# Fitting a helical minibinder to MGME1

The surface this binder covers runs from a helix bearing two arginines and a hydrophobic patch, across a phenylalanine-containing loop, to a pair of strand histidines and a second helix. It belongs to MGME1, the human mitochondrial genome maintenance exonuclease (UniProt Q9BQP7).

Target sequence: VPQNWFPIFNPERSDKPNASDPSVPLKIPLQRNVIPSVTRVLQQTMTKQQVFLLERWKQRMILELGEDGFKEYTSNVFLQGKRFHEALESILSPQETLKERDENLLKSGYIESVQHILKDVSGVRALESAVQHETLNYIGLLDCVAEYQGKLCVIDWKTSEKPKPFIQSTFDNPLQVVAYMGAMNHDTNYSFQVQCGLIVVAYKDGSPAHPHFMDAELCSQYWTKWLLRLEEYTEKKKNQ

Starting binder, 86 residues: SPLEELLKEIEDLLKSVEFLLEEAEELYKKGDPWYALFLARMALDFAEEAARLAEETGNPELIRRAKELIERAKELIEEIERALKK

In silico complex, binder last:
Amino acid sequence: VPQNWFPIFNPERSDKPNASDPSVPLKIPLQRNVIPSVTRVLQQTMTKQQVFLLERWKQRMILELGEDGFKEYTSNVFLQGKRFHEALESILSPQETLKERDENLLKSGYIESVQHILKDVSGVRALESAVQHETLNYIGLLDCVAEYQGKLCVIDWKTSEKPKPFIQSTFDNPLQVVAYMGAMNHDTNYSFQVQCGLIVVAYKDGSPAHPHFMDAELCSQYWTKWLLRLEEYTEKKKNQ
Amino acid sequence: SPLEELLKEIEDLLKSVEFLLEEAEELYKKGDPWYALFLARMALDFAEEAARLAEETGNPELIRRAKELIERAKELIEEIERALKK
């Protein structure tokens, strides 16, 4: 149980978007400062077991691909992920047309993989937008806030080179989503709140993406785990 | 010694698999079967690696523990998959 509990939701905010909201999604710029990012907190508070397993996975990949092959593999994975997020931002932006962007950016298995999910996405409110929790002092960059099947969600897009169960992904994807959610709900740059999360795992071969929906109750449970990780991070920094 | 180092690596791997399975079981119990399945599949993969390494040592206790974790992971995966089909 965290010593410094804080609510994930803000009772002073509406969870229903205003009908007169702007037609352009919010894109709050990320400002560099000394407070930690969500991903840094999670990286710095991995359990010894998680670190061991991640290192084990890396060694198996190096054995299969060689040292240089692994470096090339990881570089390519990061590039493909970056291109995927850029394509999604372009597709979801109301100011752009698909033909006015790089067509090669939009021709990927990952984009094909998410087509059935995108059909259920509407009412895009934020894209690649910074969030800051001013009380708990952490920052993040969320991928998307939009309605999914009628529910307003913080949406996080992940890539996978299926069928492997732990390809380059983190152990803590749900914690990342709820940390962004809690920050957004208490960030003065936003006038509304979000209570649901969605993690979408897209596949390189174009296979149908897997959506992982998290309702408010599940988000609250993961929020408690996030607060413990943030508390652990803060304690480690005090002892440095 | 090289053998002692391998035995320690297998022990650490087995402990990490147990950690993953406990987490997956708790997530399943808390009503997040989708993420629980992800962790359970990861645990199975590492348990199978532990079994291969344990076989190289010939250590019957390590082999037994690795095989038990494989069975535990498989049973959990099957239970979650059945639940997700309903």

All structures and binding effects here were computed, and none should be taken as an experimental result.

Initially, the binder's first helix lay against target Gln49, Phe52 and Leu53 and reached as far as Tyr222. Binder Asp32, in the following loop, hydrogen-bonded to target His212 and Tyr222. The second helix ran back past target His210 and Phe171 to Arg56 and Arg60.

## Round 1

The first edits to the binder were phenylalanine 19 to tryptophan, glutamate 22 to lysine and arginine 41 to glutamate. Only Phe19 had a steady contact, with target Gln49. Predicted binding was reduced, and the starting design remained the current lead. The variant could not be placed reliably on the target, so contacts could not explain the loss.

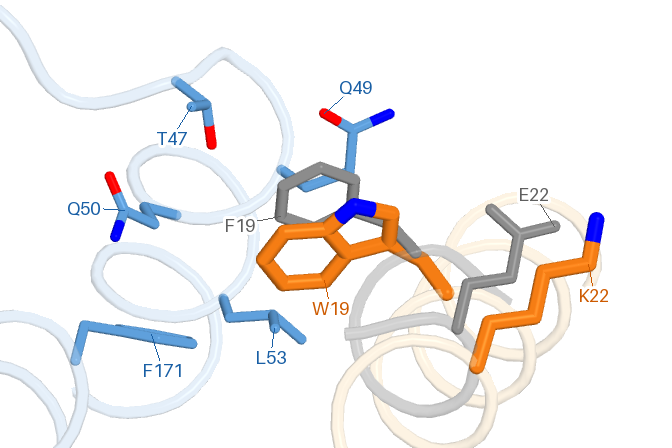
Phenylalanine 19 to tryptophan and glutamate 22 to lysine, with old side chains gray, new ones orange, and target Thr47, Gln49, Gln50, Leu53 and Phe171 blue. In every panel, a dashed line is a polar contact in that particular model; some don't hold up in repeat predictions, and the text doesn't count them.

## Round 2

The edit arginine 52 to glutamine removed a second-helix positive charge lying near target Arg60. The design ranked about the same and was set aside. Gln52 found no steady partner, and the apparent repulsion had probably cost little.

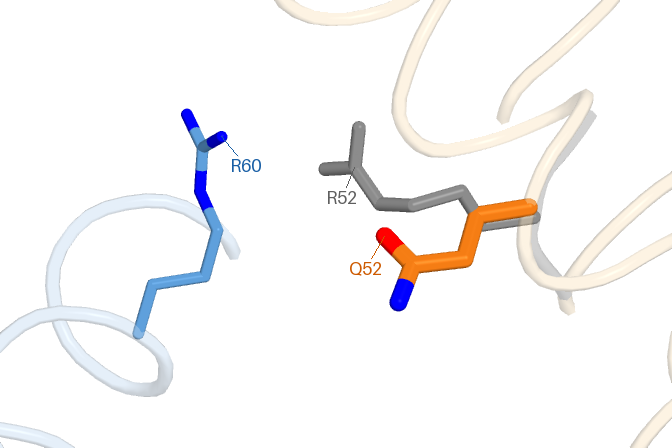
Arginine 52 to glutamine, beside target Arg60.

## Round 3

This round combined aspartate 12 to glutamate, lysine 30 to methionine and tryptophan 34 to tyrosine. Asp12 had touched target Phe52, Lys30 had sat near target Lys225, and Trp34 had rested on target His210 and His212.

Predicted binding was greatly improved, and this became the current lead. Met30, at the end of the first helix, lay against target Gln221, Tyr222 and Lys225, with a backbone hydrogen bond to Gln221. Binder Glu26 gained a salt bridge to that lysine. Glu12 kept target Phe52, while Tyr34 kept only His210. Exchanging charge repulsion for nonpolar packing seems the likeliest reason, although no edit was isolated.

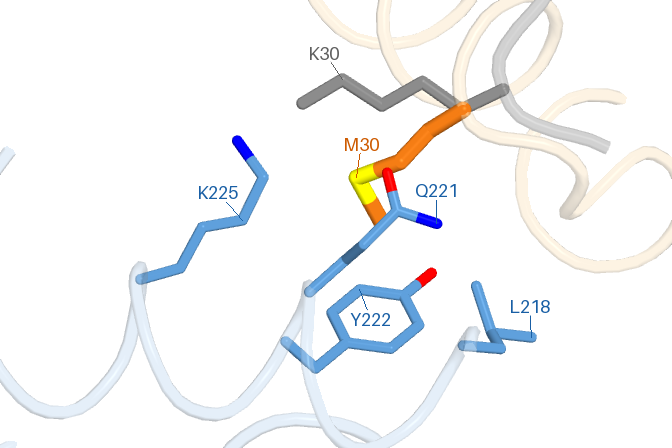
Lysine 30 to methionine, among target Leu218, Gln221, Tyr222 and Lys225.

## Round 4

Next came phenylalanine 38 to tryptophan and glutamate 49 to aspartate, both in the second helix. Phe38 had touched target Pro165 and Thr170, and Glu49 had paired with target Arg56 and Arg60. Computed binding held level, so neither was kept. The tryptophan met the same loop residues, while the shorter acid bridged only to Arg56.

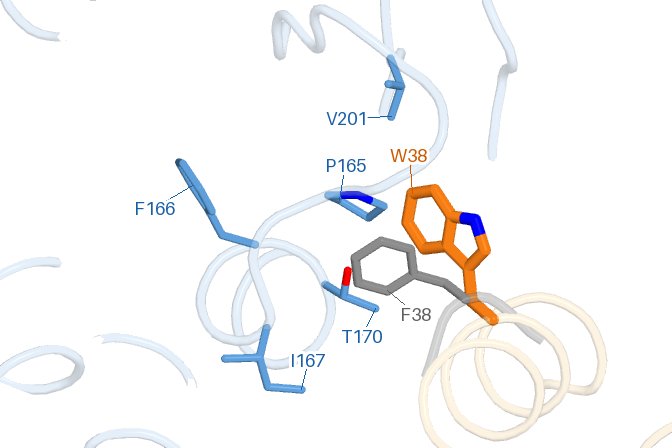
Phenylalanine 38 to tryptophan, with target Pro165, Phe166, Ile167, Thr170 and Val201.

## Round 5

Tyrosine 34 to phenylalanine took the hydroxyl off a ring resting on target His210. Predicted binding was essentially unchanged, and the tyrosine stayed. Phe34 reached target Val201 and His212 as well, while binder Met42 lost target Phe171. The hydroxyl appeared dispensable.

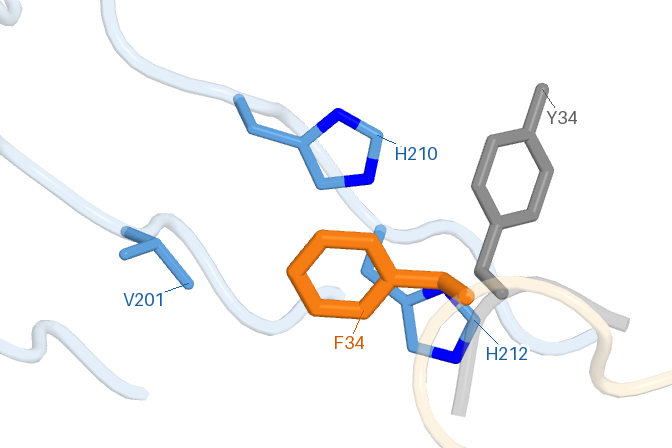
Tyrosine 34 to phenylalanine, near target Val201, His210 and His212.

## Round 6

Glutamate 9 to leucine joined phenylalanine 19 to tryptophan and phenylalanine 38 to tryptophan. Glu9 had formed a salt bridge with target Arg56, Phe19 had touched target Thr47, Gln49 and Gln50, and Phe38 had met target Pro165 and Thr170.

The combination was predicted to strengthen binding and became the current lead. Leu9 gave up the salt bridge but lay against both Phe52 and Arg56 of the target. Trp19 added target Phe171, and Trp38 traded target Pro165 for Val201. Broader hydrophobic coverage plausibly helped. Both tryptophans had appeared earlier without a gain, so the credit belongs to the set.

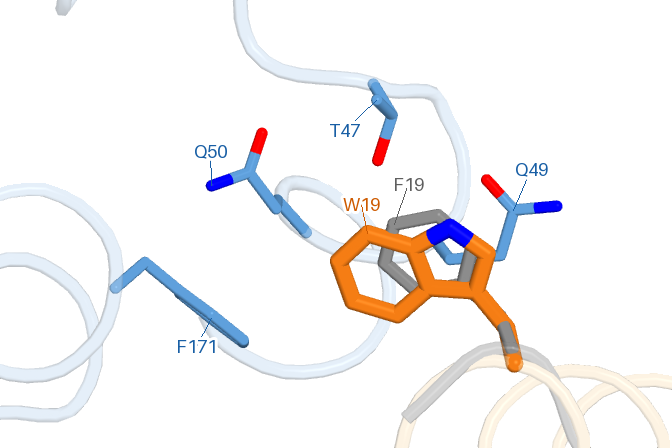
Phenylalanine 19 to tryptophan, with target Thr47, Gln49, Gln50 and Phe171.

## Round 7

The edits were lysine 29 to arginine, leucine 39 to methionine and glutamate 49 to aspartate. Lys29 had no steady partner, Leu39 had touched target Phe171, and Glu49 had bridged target Arg56 and Arg60. The ranking hardly moved, leaving the current lead in place. Each replacement kept its predecessor's partners, or lack of them, as might be expected of conservative edits.

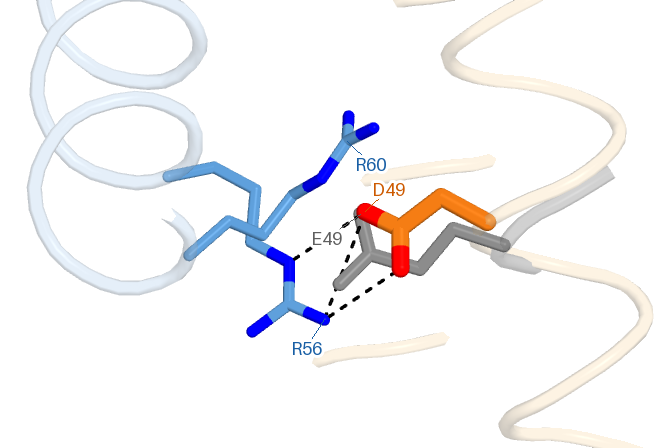
Glutamate 49 to aspartate, facing target Arg56 and Arg60.

## Round 8

Proline 33 to leucine and leucine 37 to alanine altered second-helix residues with no lasting target contact. Computed binding stayed about the same, and the pair was dropped. Neither new side chain engaged the target, which probably explains the indifference.

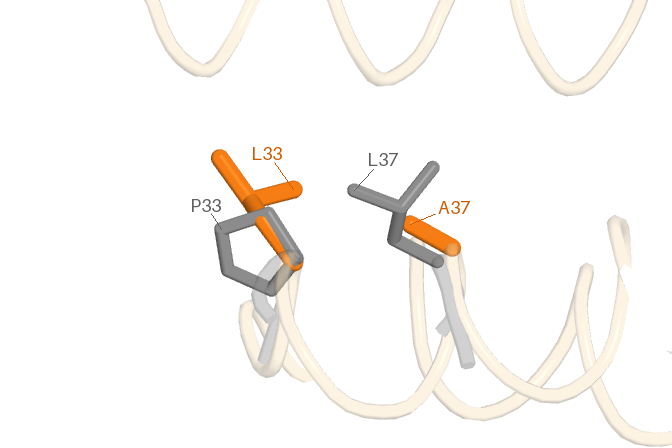
Proline 33 to leucine and leucine 37 to alanine, with no target residue near enough to draw.

## Round 9

Three acids changed: glutamate 22 to lysine, glutamate 49 to aspartate and glutamate 56 to leucine. Only Glu49 had engaged the target, at Arg56 and Arg60. No appreciable change in affinity was predicted, and the current lead stood. Asp49 held both salt bridges, and the other two stayed out of contact.

With Lys22 tolerated here and Trp19 already adopted, suspicion for round 1 fell on the binder's glutamate at 41, though it was never tested alone.

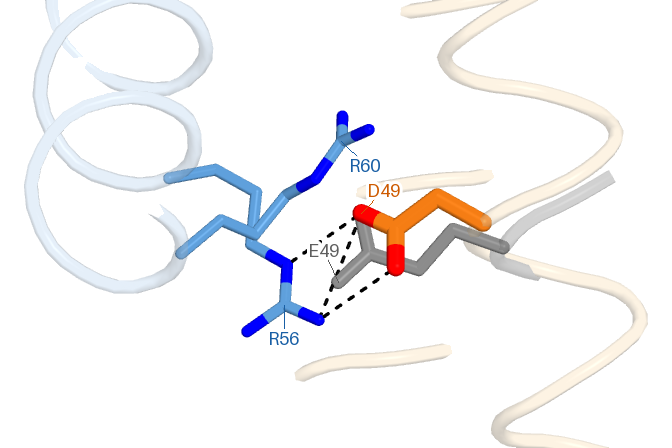
Glutamate 49 to aspartate, alongside target Arg56 and Arg60.

## Round 10

This variant carried leucine 3 to lysine, lysine 29 to arginine, leucine 37 to alanine and leucine 39 to methionine. Of the old residues, only Leu39 had touched the target, at Phe171. It ranked level with the current lead and was not retained. Met39 covered the same ring, apparently about as well as leucine, and the rest made no steady contact.

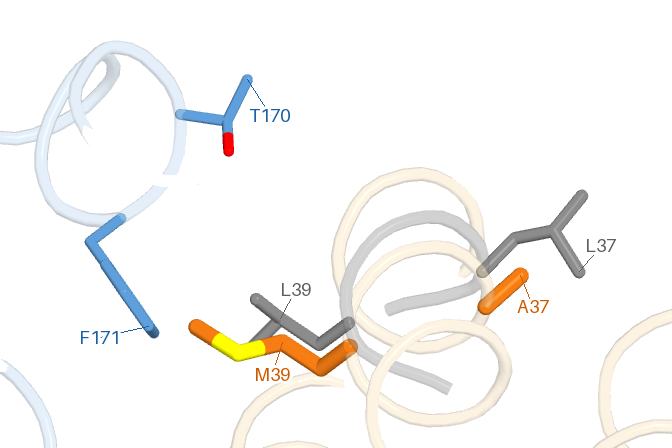
Leucine 39 to methionine and leucine 37 to alanine, with target Thr170 and Phe171.

## Round 11

Tyrosine 34 to tryptophan accompanied leucine 39 to methionine and glutamate 49 to aspartate. Their target partners had been His210, Phe171 and the arginine pair, respectively. Predicted binding was about unchanged, so nothing carried forward. Trp34 hydrogen-bonded to target His210 and reached Val201 and His212, but binder Trp19 and Leu20 lost target Phe171, perhaps offsetting that gain.

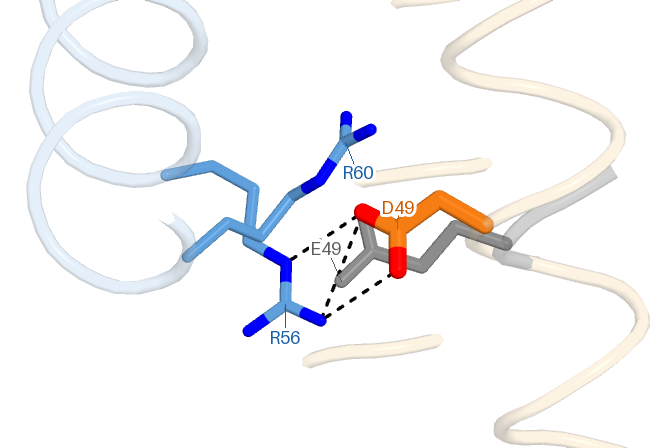
Glutamate 49 to aspartate, near target Arg56 and Arg60.

## Round 12

Five edits came together: leucine 3 to lysine, lysine 15 to glutamine, proline 33 to leucine, tyrosine 34 to tryptophan and glutamate 49 to aspartate. The first three positions had no steady contacts. Tyr34 had rested on target His210, and Glu49 had paired with target Arg56 and Arg60.

The set was expected to enhance affinity slightly, and all five entered the current lead. Trp34 added a hydrogen bond to target His210 and contact with His212, while Asp49 kept both bridges. Those two edits had brought no gain in round 11, and the other three remained out of contact, so the source of this small improvement was unclear.

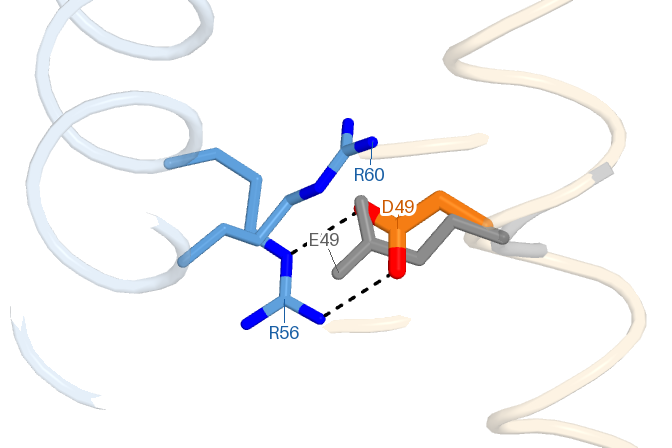
Glutamate 49 to aspartate, opposite target Arg56 and Arg60.

## Round 13

Here the edits were leucine 13 to threonine, tryptophan 34 to leucine and phenylalanine 46 to isoleucine. Leu13 had touched target Phe52, Trp34 the two target histidines, and Phe46 target Leu53 and Arg56.

Computed binding went down, and the edits were discarded. Thr13 still met target Phe52, but Leu34 lost the hydrogen bond and target His212, and Ile46 lost target Leu53. The smaller side chains probably covered the surface less fully, though their effects could not be separated.

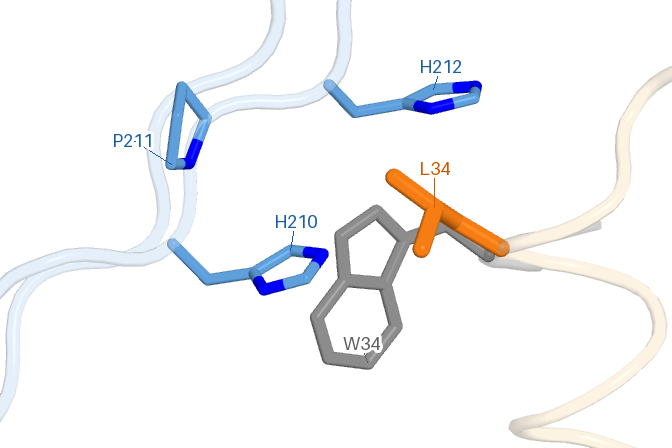
Tryptophan 34 to leucine, beside target His210, Pro211 and His212.

## Round 14

The first helix received glutamate 12 to phenylalanine, leucine 13 to tyrosine and methionine 30 to threonine. Glu12 and Leu13 had shared target Phe52, while Met30 had spanned target Gln221, Tyr222 and Lys225.

This design ranked worse and was not kept. Phe12 added target Lys48, and Tyr13 added target Leu53 and Arg56, but Thr30 retained only Gln221. Binder Leu9, Ser16 and Trp19 each lost a contact. Lost methionine packing, a helix nudged by the bulky rings, or both could account for the decline.

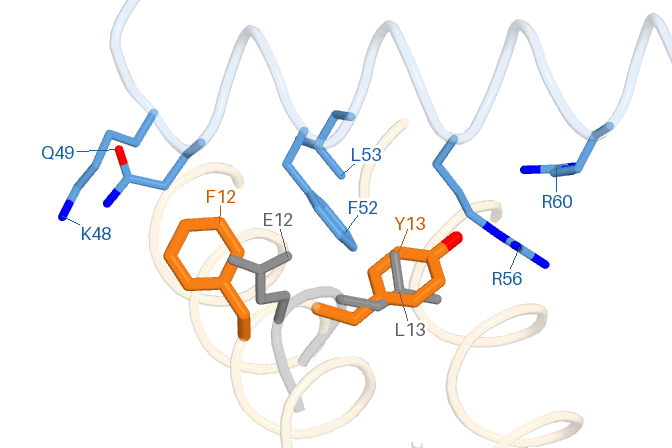
Leucine 13 to tyrosine and glutamate 12 to phenylalanine, with target Lys48, Gln49, Phe52, Leu53, Arg56 and Arg60.

## What the target asks of a binder

The best design came from round 12. It ranked far better than the start, with a confidently predicted interface.

Final binder: SPKEELLKLIEELLQSVEWLLEEAEELYKMGDLWYALWLARMALDFAEDAARLAEETGNPELIRRAKELIERAKELIEEIERALKK

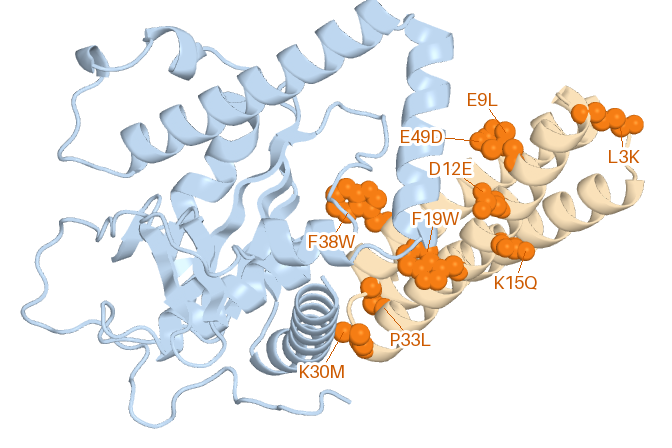
The final complex, with the target pale blue, the binder pale orange and side chains that differ from the start as orange spheres.

The predictions favored broad nonpolar coverage, although every gain came from combined edits. The largest included methionine in place of lysine at binder position 30, against target Gln221, Tyr222 and Lys225. The next brought leucine at 9 against target Phe52, tryptophan at 19 between target Gln49 and Phe171, and tryptophan at 38 near target Val201. Position 34 accepted any of the three aromatics tried against the target histidines, and 39 took leucine or methionine against target Phe171.

Opposite the target arginines, either acid served at binder position 49. Binder Asp45 also paired with target Arg60, while binder Asp32 and Tyr35 supplied hydrogen bonds and packing, but these three were never varied.

The predictions disfavored shrinking binder positions 13, 34 and 46 together, pairing aromatics at 12 and 13 with threonine at 30, and possibly reversing the charge at 41. They support keeping leucine at 13 and phenylalanine at 46, and suggest little reward from editing positions away from the interface.